A tryptophan on a strand, with a phenylalanine and a second tryptophan on nearby loops, marks this site on acetone carboxylase subunit gamma. Facing it is a helical minibinder of 93 residues. Nothing here has been measured: the structures and all effects on binding come from computation.

Target: MAMHVTCDHPGCNESVVYKVAAVWRDTRFRELKNYGFSCRDHVGEVFRNAERRWQSWPRVEGEVVEEVGIYDYAPGHRDSQLERLWKLEESYRN

Starting binder: DELYQALLEAQSILENSAPQLDPALRSFLSRAADRIQEYYRGDEFTAEQLSYYISRSEEEIARYEKAPSKFSAADERVIRVLRVIAAELKKLQ

Structure prediction before any mutation:
């Protein structure tokens, strides 16, 4: 039952509280493309790595990948239930 | 684990052969590999994701089968991986 995700920072065993992801969509499907999971302390690192991977993602006609965001993660919640944390994102872009 | 081996093979193809791949195959394989990798990190598929990745894999396989001569050898490796992915994801439904 419960998923046991771990923080992306090597060797970190702290509880995951953030999902770093971007909306991917085409004409038929929309999903939250995962770029990483983070504890409270490592989200900046995970977010910047995600942005680099997002920039290098090949773009194909008919597909859109929106900008990387930080989401409030809770085990067992569907992606549609996650709250996007805009203020936290802004704190890493200043 | 067949799905995990398919993930490893997908990653190898993308690392070593990406420029030779049909663009639609490359894009889909890359996305599928990313999604399967997160499954192994503990992010379970939703039912909608399973349906999508299975259906899209089958579409690409069908496209290949209608005209195999239009694809590279690297594309053929991708198709073999997609057959495994579709079969294994069906087991999760």
């Amino acid at each position: 039952m419960a998923m046991h995700v771990t923080c992306d920072h090597p060797g970190c065993n702290e509880s995951v509280v953030y999902k770093v992801a971007a909306v991917w969509r085409d004409t038929r499907f929309r999903e939250l493309k995962n770029y990483g999971f983070s504890c409270r302390d490592h989200v900046g690192e995970v977010f910047r790595n995600a942005e680099r991977r997002w920039q290098s993602w090949p773009r194909v006609e008919g597909e859109v990948v929106e900008e990387v965001g930080i989401y409030d993660y809770a085990p067992g919640h569907r992606d549609s239930q996650l709250e996007r944390l805009w203020k936290l994102e802004e704190s890493y872009r200043n | 684990d067949e799905l995990y081996q398919a993930l490893l093979e997908a990653q190898s193809i993308l690392e070593n052969s990406a420029p030779q791949l049909d663009p639609a195959l490359r894009s889909f394989l890359s996305r599928a590999a990313d999604r399967i990798q997160e499954y192994y990190r503990g992010d379970e598929f939703t039912a909608e994701q399973l349906s999508y990745y299975i259906s899209r894999s089958e579409e690409e396989i069908a496209r290949y089968e209608k005209a195999p001569s239009k694809f590279s050898a690297a594309d053929e490796r991708v198709i073999r991986v997609l057959r495994v992915i579709a079969a294994e994801l069906k087991k999760l439904q």

Each step edits the reference, the best design so far, which is at first the starting binder. Edited residues always belong to the binder.

What does Arg41Leu, on helix 2, do?

Prediction: Affinity is about the same, and the reference stays. Arginine makes a salt bridge with target Asp8 and rests on Phe37. Leucine lies against target Met3 and Val5 instead, and binder Glu38 loses its hydrogen bond to target Asn34. The gains and losses seem to cancel.

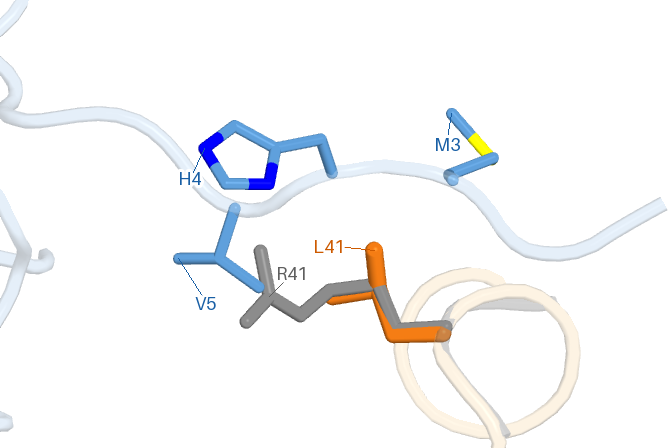
Arg41Leu near Met3, His4 and Val5, with the old side chain gray, the new one orange and target residues blue. Each close-up shows one of several predicted models, with close polar atoms joined by dashes; only those that persist from model to model count as bonds in the text.

How does Arg31His, on the same helix, fare?

Prediction: Computed affinity holds level, so arginine stays. Histidine keeps the contact with target Trp24 but trades Trp57 for packing and a hydrogen bond with target Glu31, apparently an even exchange.

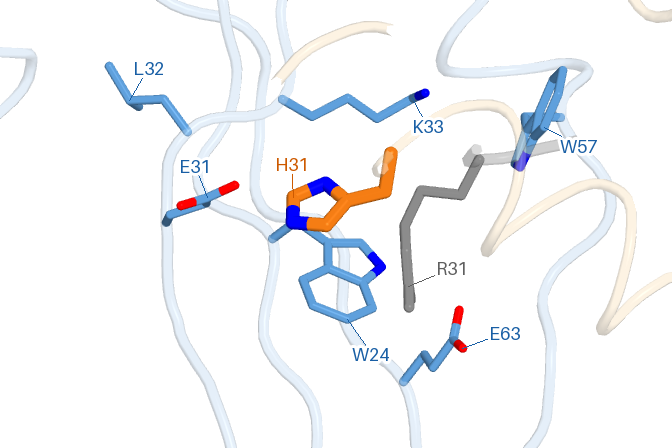
Arg31His beside target Trp24, Glu31 and Trp57.

What about Tyr52Leu, on helix 3?

Prediction: The edit is computed to be unfavorable and is dropped. Tyrosine lies against target Trp24 and Phe29, and leucine may be a poor substitute among those rings. The variant cannot be placed reliably, so its contacts are unknown.

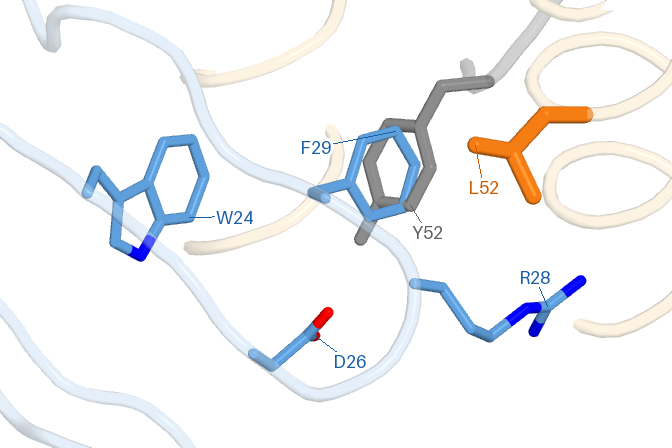
Tyr52Leu with target Trp24 and Phe29.

And a polar side chain there, Tyr52Gln?

Prediction: Affinity is lower, and tyrosine stays. The binding geometry is uncertain, but an amide would offer the target's rings less surface than tyrosine does.

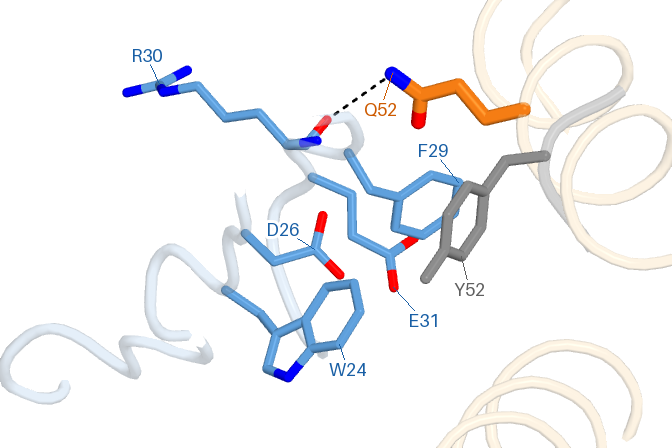
Tyr52Gln near target Trp24, Phe29 and Glu31.

What if Arg31Trp and Tyr52Val come together?

Prediction: The pair is computed to be unfavorable, and neither is kept. Both original residues touch target Trp24, and no dependable arrangement emerges for their replacements. Losing tyrosine may be enough to explain this, though the two effects cannot be separated.

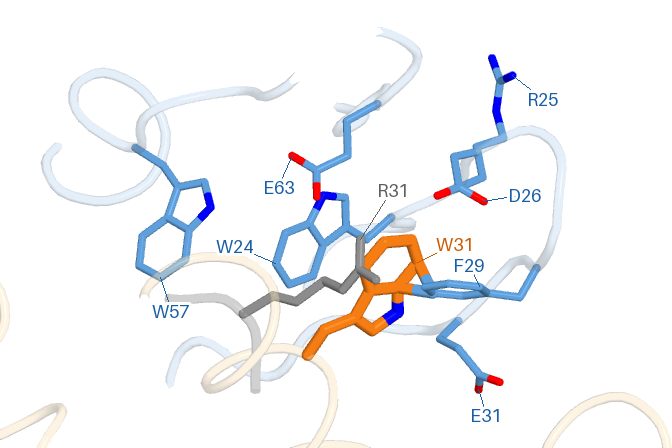
Arg31Trp with target Trp24, Phe29 and Trp57.

Where does Tyr52Ile rank?

Prediction: Below the reference, with lower predicted affinity, so it is set aside. Again the complex is too uncertain to read. Every replacement tried here lacks an aromatic ring, which suggests that target Trp24 and Phe29 prefer a broad, flat partner.

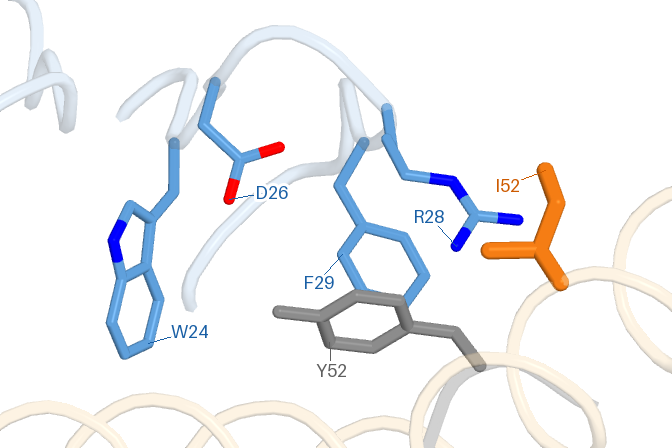
Tyr52Ile beside target Trp24 and Phe29.

What comes of Arg35Lys, which keeps the charge on helix 2?

Prediction: Affinity is higher, and this becomes the reference. Arginine only grazes target Glu31. Lysine settles against it, hydrogen-bonds to the backbone of target Leu32 and forms a salt bridge with Asp79. Its compact charged tip probably fits this polar spot better, despite nearby target Lys19 and the loss of binder Asp34's salt bridge and Glu38's hydrogen bond.

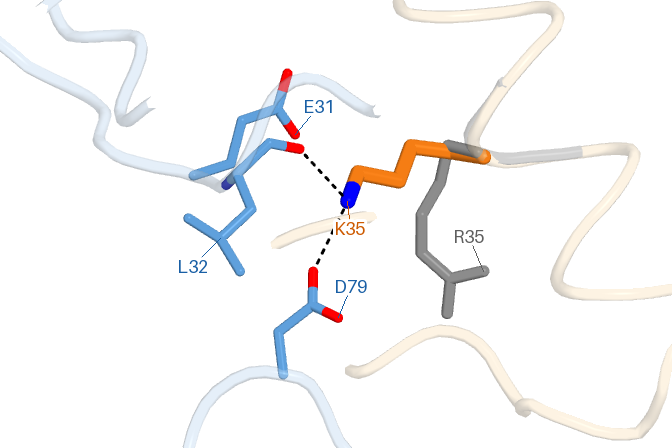
Arg35Lys among target Glu31, Leu32 and Asp79.

How does the binder's loop respond to Glu44Pro?

Prediction: The edit is computed to be neutral and is not kept. The backbone hydrogen bond from Glu44 to target Arg78, which arrived with Lys35, disappears, and proline finds no lasting partner. The binder shifts: its Lys35 loses the links to target Leu32 and Asp79 while its Asp34 and Glu38 regain theirs, perhaps in compensation.

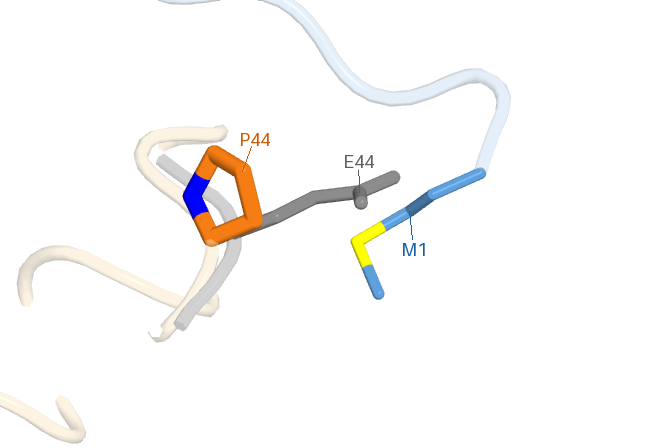
Glu44Pro with target Met1.

What happens with Arg41Trp?

Prediction: Affinity is far higher, and tryptophan joins the reference. Arginine by now rests on target Met3 and Val5. Tryptophan covers both, adds His4 and Phe37, and hydrogen-bonds to the His4 backbone. Since leucine made no difference in the starting design, the gain plausibly needs the indole's breadth or its hydrogen bond, beyond mere hydrophobicity.

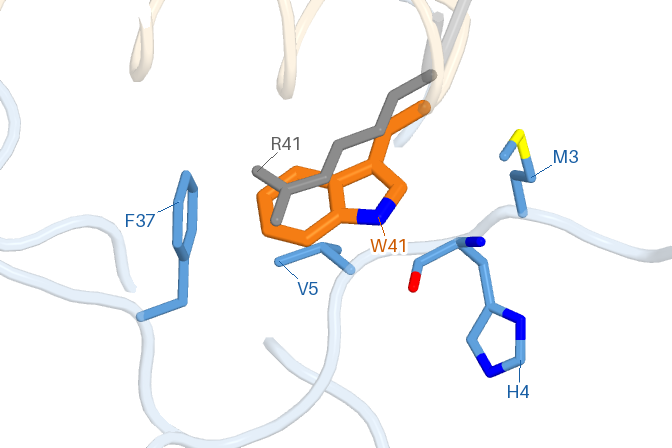
Arg41Trp against target Met3, His4, Val5 and Phe37.

What does a shorter side chain on helix 3, Gln49Ser, bring?

Prediction: Lower computed affinity, so glutamine remains. Glutamine brushes target Phe29 and Glu31, and serine only Phe29. Such light contacts explain little, though binder Lys35 also loses its hydrogen bond to target Leu32, which may contribute.

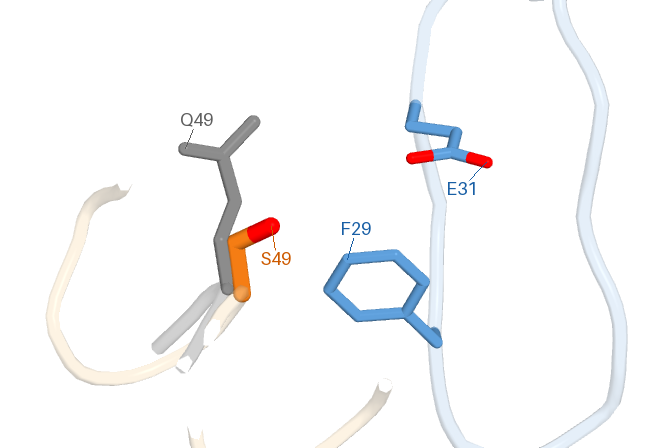
Gln49Ser near target Phe29 and Glu31.

And a larger one on helix 2, Ser27Trp?

Prediction: This is computed to be unfavorable and is discarded. Serine touches target Trp57 and hydrogen-bonds to Glu63. Tryptophan does both and also reaches target Trp24, Lys33, Val60 and Val65. The contacts do not explain the decline, and touching more of the target need not mean fitting it better.

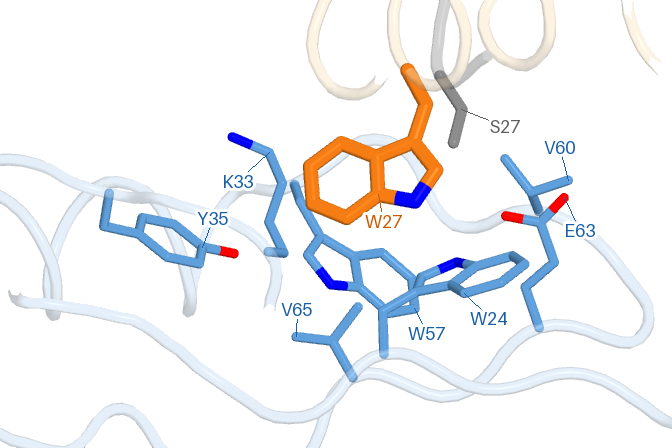
Ser27Trp among target Trp24, Lys33, Trp57, Val60 and Glu63.

What is the effect of Ala24Ser, early in helix 2?

Prediction: Affinity is essentially unchanged, and alanine stays. Either residue only skims target Val60, so the added hydroxyl seems to have little to do.

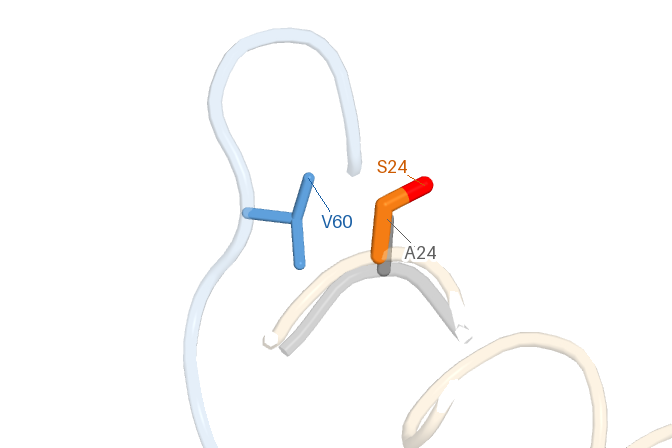
Ala24Ser beside target Val60.

How do Arg26Leu and Ser27Asn fare together on that helix?

Prediction: They are computed to be favorable, and both enter the reference. Leucine lies on target Pro58, as arginine did. Asparagine keeps the contact with target Trp57 and moves the hydrogen bond from Glu63 to the Pro58 backbone. A nonpolar side chain suits a proline ring and an amide suits a backbone carbonyl, but neither edit can be credited alone.

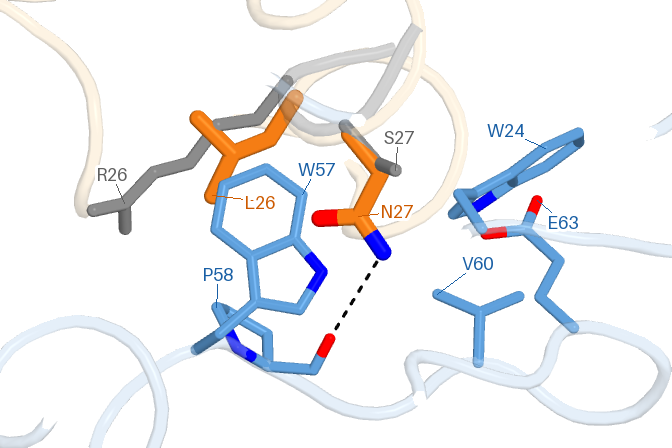
Arg26Leu and Ser27Asn with target Trp57, Pro58 and Glu63.

What does Asp43Leu do in the loop?

Prediction: Computed affinity is higher, and the edit is carried forward. Aspartate hardly reaches target Tyr73, whereas leucine nestles against target Gly76 and Arg78, presumably using the loop's backbone and the arginine's hydrocarbon stem. Elsewhere, binder Lys35 gains a salt bridge with target Glu31 and binder Trp41 loses its hydrogen bond, so the effect may not be purely local.

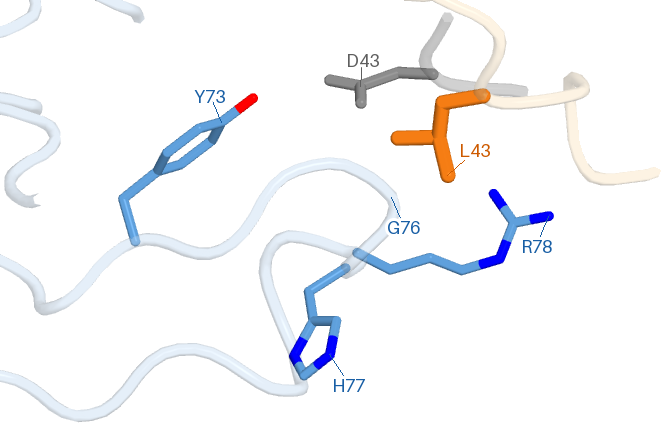
Asp43Leu near target Tyr73, Gly76 and Arg78.

What follows from Gln37Asn, on helix 2?

Prediction: No appreciable change in affinity, and the reference stands. Neither amide holds a persistent contact with the target, which probably makes its length unimportant.

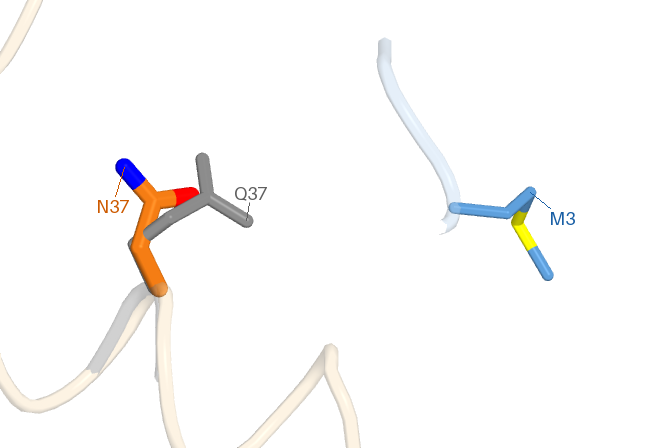
Gln37Asn with target Met3.

How does Asn27Ala compare?

Prediction: It is computed to be neutral, so asparagine stays. In the current reference, asparagine hydrogen-bonds to target Trp24. Alanine touches Trp57 instead, while binder Asp34 gains bonds to target Lys33 and Asn34. The amide's hydrogen bond therefore appears replaceable.

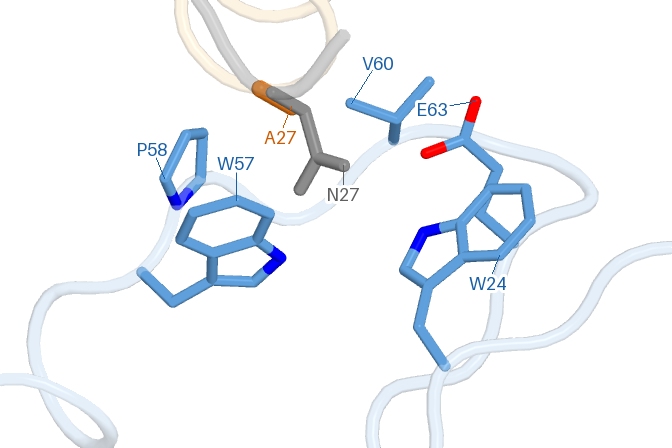
Asn27Ala near target Trp24, Trp57 and Pro58.

What of Pro23Tyr on helix 2, combined with Leu43Glu in the loop?

Prediction: Affinity is lower, and both edits are dropped. Tyrosine rests on target Pro58 as proline did. Glutamate gives up leucine's packing and brings a negative charge near target Asp79, while binder Lys35 loses its bridge to target Glu31. Repulsion is a plausible cause, but neither edit is tested alone.

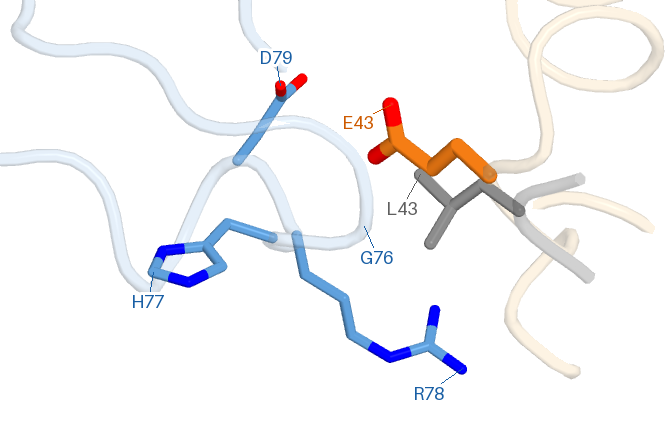
Leu43Glu beside target Gly76, Arg78 and Asp79.

The best design of the series carries Arg26Leu, Ser27Asn, Arg35Lys, Arg41Trp and Asp43Leu, and its predicted affinity is far higher than the starting binder's.

Final binder: DELYQALLEAQSILENSAPQLDPALLNFLSRAADKIQEYYWGLEFTAEQLSYYISRSEEEIARYEKAPSKFSAADERVIRVLRVIAAELKKLQ

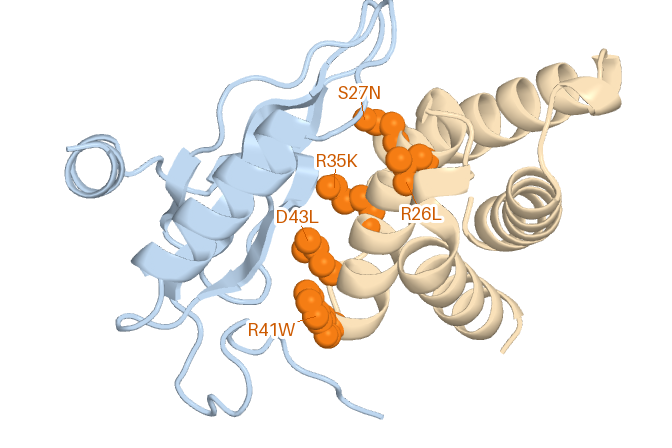
The final complex, with the target pale blue, the binder pale orange and side chains that differ from the start as orange spheres.

So what does this target want from a binder? The predictions favor two aromatic anchors: tryptophan at binder position 41, against target His4, Val5 and Phe37, and tyrosine at 52, against target Trp24 and Phe29. They favor lysine at 35, between target Glu31 and Asp79, and leucine at 43, on target Gly76 and Arg78. Near target Trp57 and Pro58, binder Leu26 and Asn27 are favored as a pair, though alanine serves about as well at 27.

The edits tried at binder positions 24, 37 and 44 make little computed difference. The predictions argue against nonaromatic residues at 52, tryptophan at 27 and serine at 49, and, less certainly, against a negative charge at 43, close to target Asp79.